Single substitutions in a minibinder against a Planctomycetota Smr domain-containing protein

Target, an Smr domain-containing protein from a Planctomycetota bacterium (possibly one domain of it): MARGKQDRPWEAQLRVDLHGKNRETAIWATKQAVFDARRRGFTRLEVIVGRGLGTQDGKAILKPVVEKWLHGPEARAAGVRDAQPGPGGGTFRVSVTPPERTVGGS

Starting minibinder, 79 residues: QNGLPISEYEAFNIAFMLAGLKAKNKGLSYKELKRLARRMLEKKGYSRSQMRAAARIYRQFAVAPEEKRILRLLAEVAQ

This is the structural model for those sequences.
């Protein structure tokens, strides 16, 4: 039973829009967004890959490159715990390591 | 960080590069990996002092097991 998952829609706390960026700039922006999320204590990041400059080629180029990075070793060291396609296929929903928990009271 | 030229983002980016290097070089001994990692960072212009600063900053964020493994590598490379 996925009560918490179905009771609350996923909502981004931070978004990064990669439209119009080339491959290297898109990865750099994604890295920066993950870092920003970690620093601000955010755990839900939306990465928007879109269609690029209005062509499917731009969309195809960014989406697989960004997806590969999000599932790779660099992203794991950056604090990416999970990355799933968002609705509509133009985004990724990224889960980022939460900040250190408050004292667990023991 | 006081008097040190490494930003928080730069510390994370060093950790990213180390994770990538480790993943591309799974056949290396840990000693060989440390040597390669240090040379990579030196080629990018980082001093030993900057590597130590990066380790200190990244330590504040390293929570997950993989993050802690990368922190250990960075700290040892910085020595």
């Amino acid at each position: 039973m996925a009560r918490g998952k179905q009771d609350r829609p996923w909502e981004a706390q931070l978004r990064v829009d990669l439209h119009g960026k080339n491959r290297e700039t898109a990865i750099w922006a994604t890295k920066q967004a993950v870092f920003d999320a970690r620093r601000r204590g955010f755990t839900r990041l939306e990465v928007i890959v879109g269609r690029g400059l209005g062509t499917q080629d731009g969309k195809a180029i960014l989406k697989p490159v960004v997806e590969k990075w999000l599932h790779g070793p660099e992203a794991r060291a950056a604090g990416v715990r999970d990355a799933q396609p968002g609705p509509g296929g133009g985004t990724f929903r990224v889960s980022v390591t939460p900040p250190e928990r408050t004292v667990g009271g023991s | 960080q006081n008097g040190l030229p490494i930003s928080e983002y730069e510390a994370f980016n060093i950790a990213f590069m180390l994770a990538g290097l480790k993943a591309k070089n799974k056949g290396l001994s840990y000693k060989e990996l440390k040597r390669l990692a240090r040379r990579m960072l030196e080629k990018k212009g980082y001093s030993r002092s900057q590597m130590r600063a990066a380790a200190r900053i990244y330590r504040q964020f390293a929570v997950a097991p993989e993050e802690k493994r990368i922190l250990r590598l960075l700290a040892e490379v910085a020595q």

The site was formed mainly by two helical stretches of the target. One presented F35 among the polar side chains of K31, Q32, R38 and R39, and the other carried P73, E74, R76, A77 and A78. Binder helix 1 lay across both, using E8, Y9, F12, F16, A19 and A23. Binder Y58 and F61 (helix 3), V63 (loop), and E66 and E67 (helix 4) completed the interface, which extended to target loop residues T97 and E100.

All structures and binding outcomes described here were predicted computationally, and none was measured. Each mutant carried one substitution in the parent sequence, meaning the best binder design at that point.

Mutant 1. F12S, in helix 1, decreased predicted affinity. The phenylalanine had rested against target F35 and R38, whereas serine reached only F35. Binder F61 gained a contact with target F35, but this apparently could not replace the ring's nonpolar surface. F12 was retained.

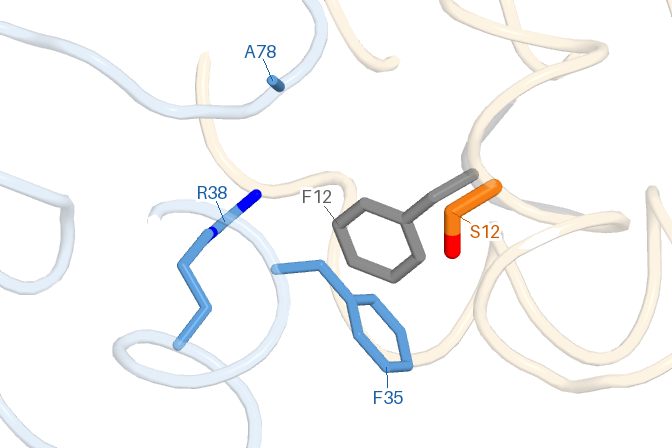
F12S, with the old side chain in gray, the new one in orange, and target F35, R38 and A78 in blue. Each close-up shows one of several predicted models, with close polar atoms joined by dashes; a bond that most other predictions lack is treated as absent in the text.

Mutant 2. Y9W, in helix 1, increased predicted affinity. Tryptophan kept the tyrosine's contacts with target K31, Q32 and F35 and also reached target W28. Nearby, binder E8 gained packing against target R39, and binder F12 against target A78. The larger ring probably covered this helical face more completely. The mutant became the parent sequence.

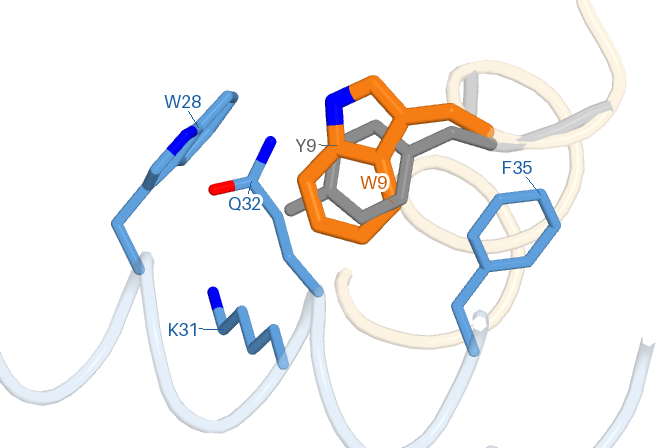
Y9W beside target W28, K31, Q32 and F35.

Mutant 3. M17L, in helix 1, was computed to be unfavorable. Neither side chain made a persistent contact with the target, so direct interactions did not explain the result. Packing was lost between binder E8 and target R39 and between binder A19 and target P73, which may reflect a small shift of the helix. M17 was kept.

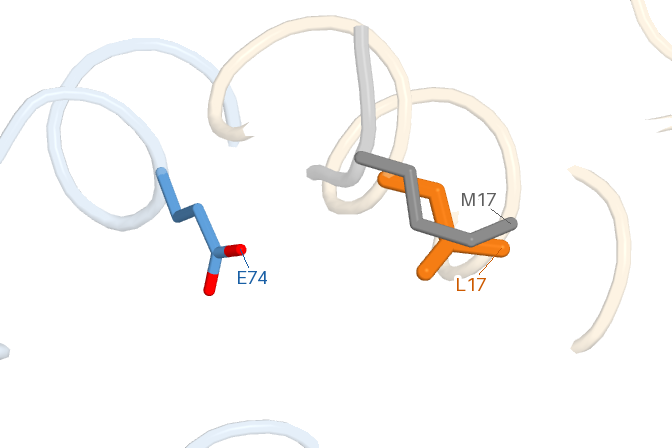
M17L shown with target E74.

Mutant 4. W9L produced a large predicted loss. Leucine still met target W28 and Q32, but not K31 or F35. Binder N13 gained packing against target W28 and a hydrogen bond to K31, and binder F16 reached target W69. However, binder A19 left target P73, and binder Y58 lost its hydrogen bond to the target A77 backbone. The smaller side chain appeared to seat the binder differently, and W9 was retained.

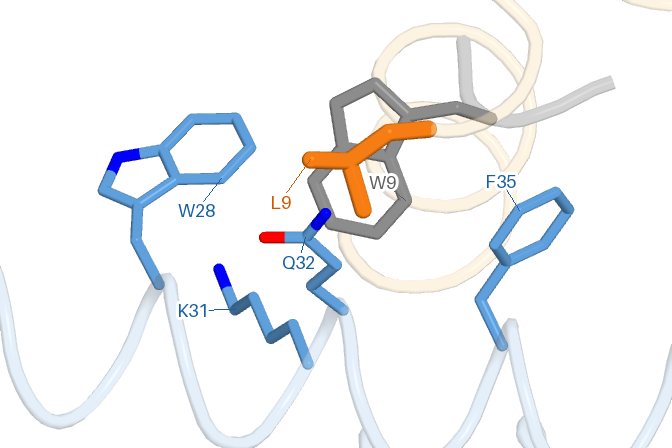
W9L with target W28, K31, Q32 and F35.

Mutant 5. W9I was strongly disfavored by the calculation. Isoleucine contacted target W28, Q32 and F35 but not K31, which formed a hydrogen bond with binder N13. Binder E8 lost its packing against target R39, and binder F12 separated from target R38 and A78. Together with W9L, this suggested that hydrophobicity alone could not replace a broad, flat ring. The parent sequence was unchanged.

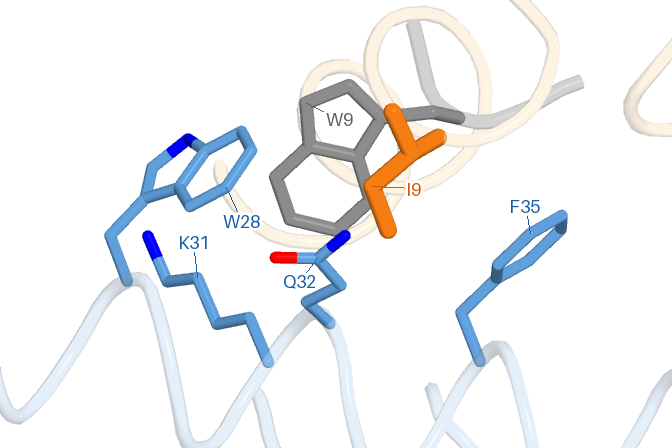
W9I among target W28, K31, Q32 and F35.

Mutant 6. With E67R, in helix 4, predicted affinity decreased sharply. The glutamate had formed a salt bridge with target R38, a hydrogen bond with T97 and a packing contact with A77. The mutant could not be placed reliably on the target, so its contacts were unknown. Reversing the charge next to target R38 plausibly turned attraction into repulsion. E67 was kept.

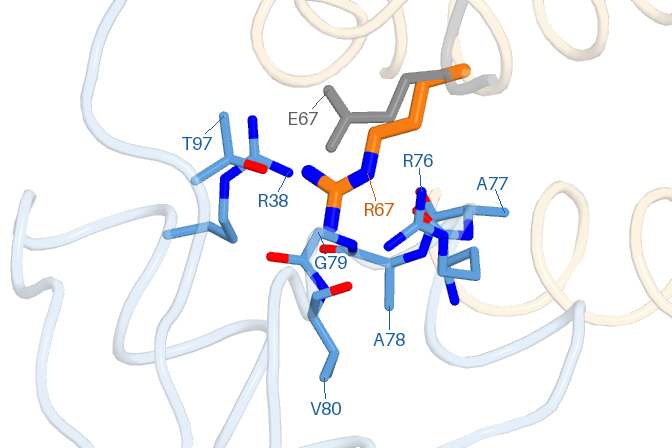
E67R laid onto the pose of the parent sequence, with target residues including R38, A77 and T97.

Mutant 7. E66L, in helix 4, was expected to give a weaker binder. Leucine preserved the contact with target R76 and added one with A77, while binder A19 lost touch with target P73. The extra packing may not have repaid the removal of a negative charge near an arginine. The substitution was not carried forward.

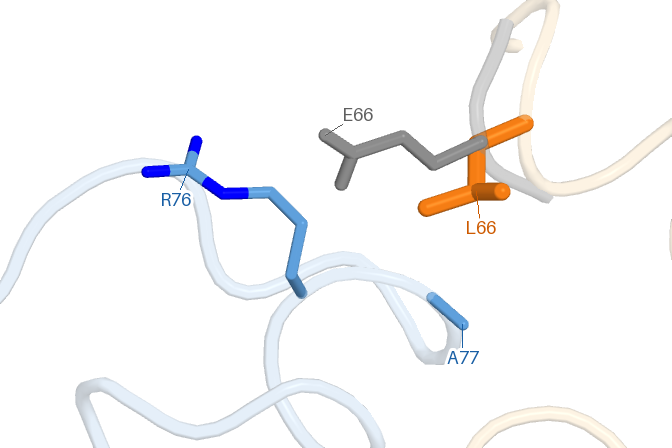
E66L next to target R76 and A77.

Mutant 8. E8D, in helix 1, gave a predicted gain. Glutamate had lain against target F35 and R39 and formed a salt bridge with the latter, whereas aspartate kept only the F35 contact in this model. The contacts therefore did not account for the gain, although a shorter acid may be less costly to hold in place. D8 joined W9 in the parent sequence.

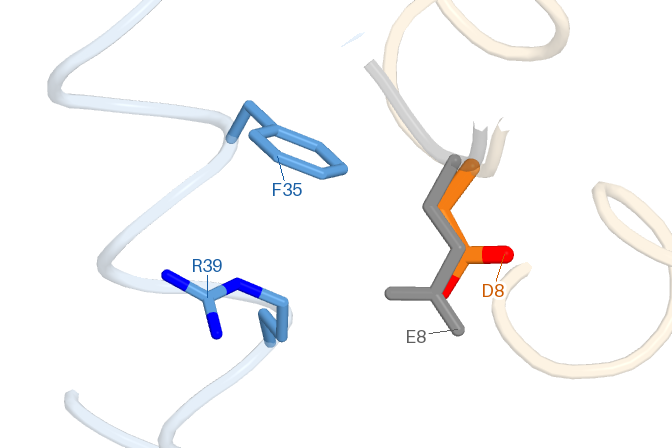
E8D with target F35 and R39.

Mutant 9. D8G resulted in a predicted loss. Aspartate had packed against target F35, which glycine only grazed. Glycine also tends to destabilize helices, so both lost contact and added flexibility could have contributed. D8 was retained.

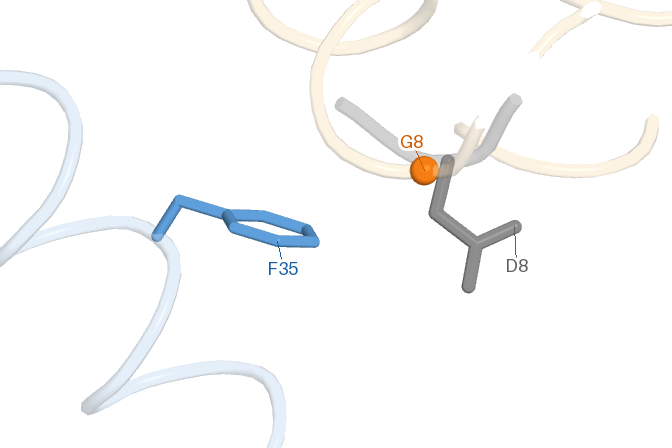
D8G beside target F35.

Mutant 10. W9T was expected to yield a much weaker binder. Tryptophan had spanned target W28, K31, Q32 and F35, but with threonine the calculation found no dependable binding arrangement. A small, polar, β-branched residue probably covered little of this surface and may also have suited the helix poorly. W9 stayed in the parent sequence.

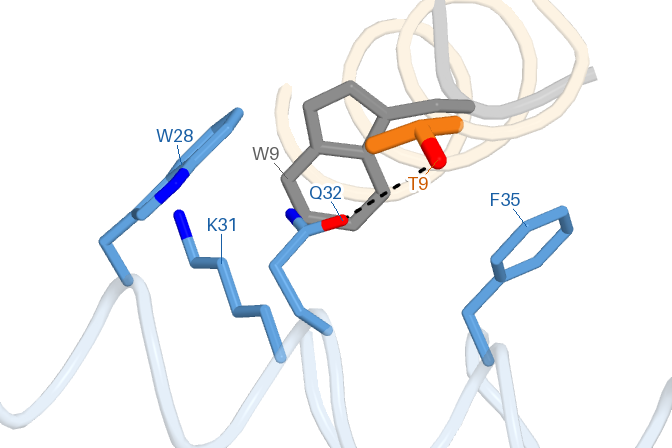
W9T shown with target W28, K31, Q32 and F35.

Mutant 11. I70F, in helix 4, was computed to be highly unfavorable. Isoleucine had made only marginal contact with target A77. Phenylalanine packed against it, and binder E66 gained a salt bridge with target R76. These additions did not explain the outcome, though the ring might have strained the packing around helix 4. I70 was kept.

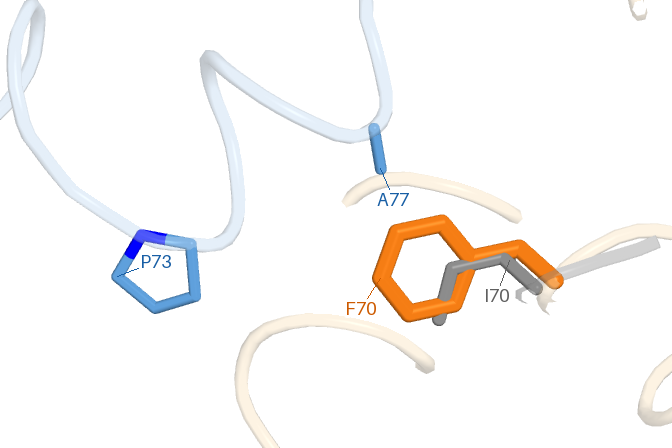
I70F near target P73 and A77.

Mutant 12. F16M, in helix 1, was favored by the calculation. Both side chains contacted target K31, E74 and A78, so no new partner accounted for the difference. Flexible methionine may have fitted between the two target helices more easily than a rigid ring. M16 entered the parent sequence alongside D8 and W9.

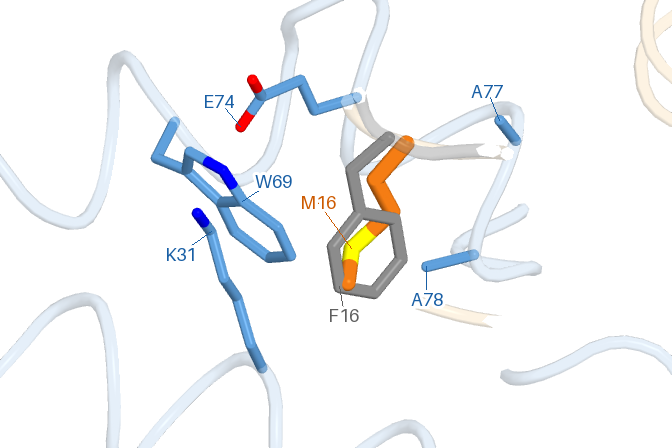
F16M among target K31, W69, E74, A77 and A78.

Mutant 13. D8Q left predicted affinity essentially unchanged. In the model of the current parent sequence, D8 touched target F35 and now also formed a salt bridge with R39. Glutamine kept only the F35 contact, and binder F61 lost its packing against target R39. The charge at position 8 thus appeared dispensable, but D8 remained.

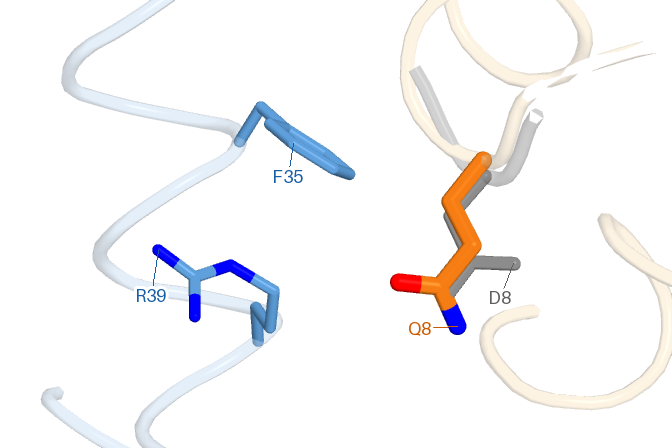
D8Q next to target F35 and R39.

Mutant 14. M16W greatly decreased predicted affinity. Tryptophan maintained the contacts with target K31, E74 and A78 and added A77. Since methionine had also been favored over phenylalanine, the space here probably accommodated bulky rings poorly. M16 was retained.

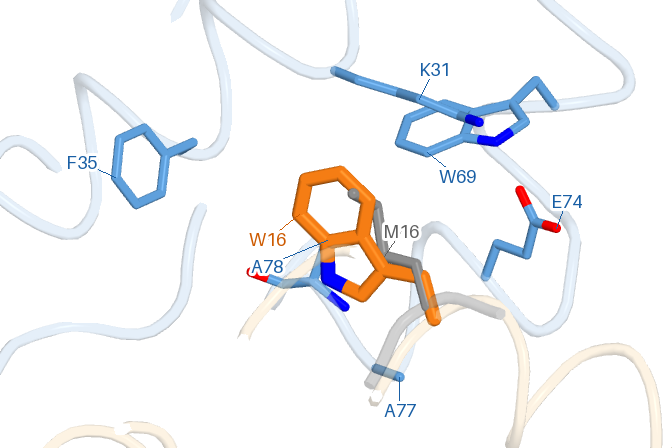
M16W with target K31, F35, W69, E74, A77 and A78.

Mutant 15. Y58F, in helix 3, was computed to be roughly neutral. Removing the hydroxyl eliminated the hydrogen bond to the backbone of target A77, and the ring only brushed that residue. The bond seemed to contribute little overall, perhaps because water could satisfy the same groups. Y58 stayed in the parent sequence.

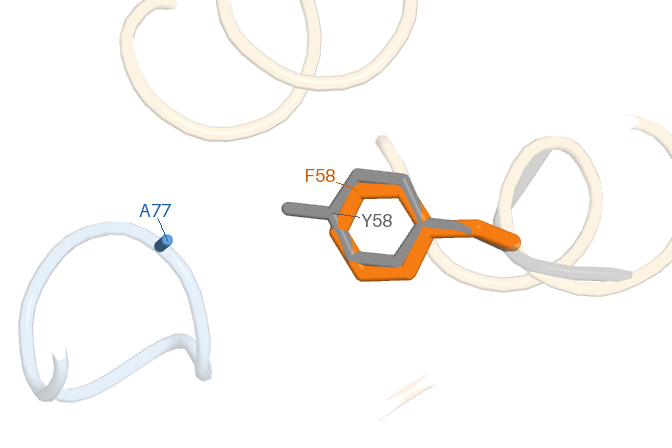
Y58F beside target A77.

Mutant 16. M16D led to a large predicted loss. Methionine had lain against target K31, E74 and A78, whereas the position of the mutant was too uncertain for contacts to be assigned. Aspartate probably removed nonpolar packing while bringing a negative charge close to target E74. The substitution was not kept.

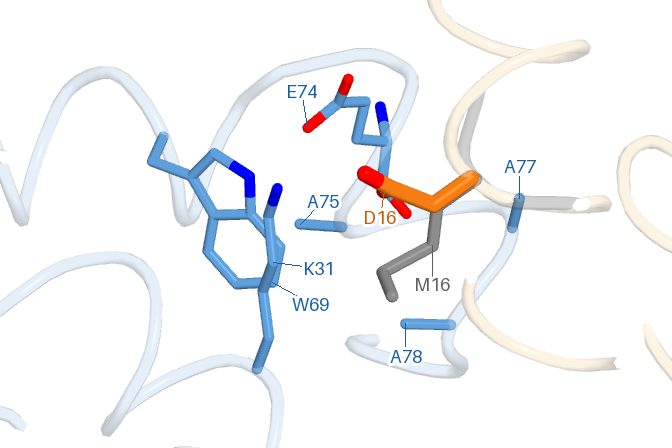
M16D laid onto the pose of the parent sequence, with target residues including K31, E74 and A78.

The best design combined E8D, Y9W and F16M. It had a confidently modelled interface and was expected to be a much stronger binder than the starting design.

Final sequence: QNGLPISDWEAFNIAMMLAGLKAKNKGLSYKELKRLARRMLEKKGYSRSQMRAAARIYRQFAVAPEEKRILRLLAEVAQ

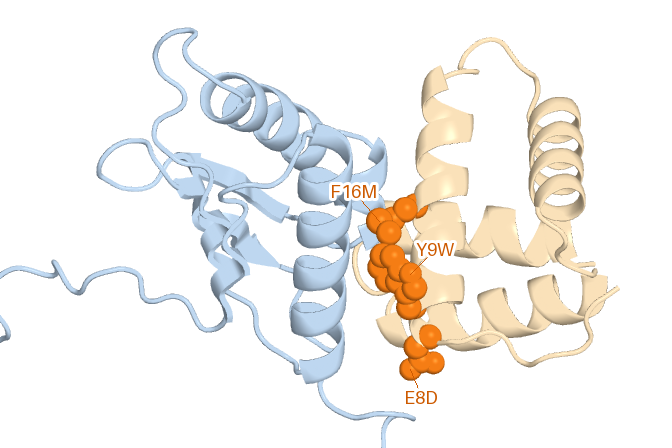
The final complex, with the target in pale blue, the binder in pale orange, and the side chains changed by E8D, Y9W and F16M as orange spheres.

Overall, the predictions favored aromatic side chains on binder helix 1 facing the surface around target F35. Tryptophan was preferred to tyrosine at position 9, and leucine, isoleucine and threonine were strongly disfavored. In the final model W9 covered target K31, Q32 and F35 but no longer W28, so reaching W28 may not have been its main advantage. Binder F12, against target V34, F35, R38 and A78, was preferred to serine. Position 16 favored a flexible, nonpolar methionine over rings or an acid. At position 8, aspartate was preferred to glutamate or glycine, and glutamine served about equally well.

On binder helix 4, the calculation favored acidic residues facing the target's arginines. In the final model, binder E67 formed salt bridges with target R38 and R81, and binder E66 with R81. The hydroxyl of binder Y58 appeared optional. The predictions argued against arginine at binder position 67, leucine at 66 or 17, and added bulk at 16 or 70, even where a larger side chain touched more of the target.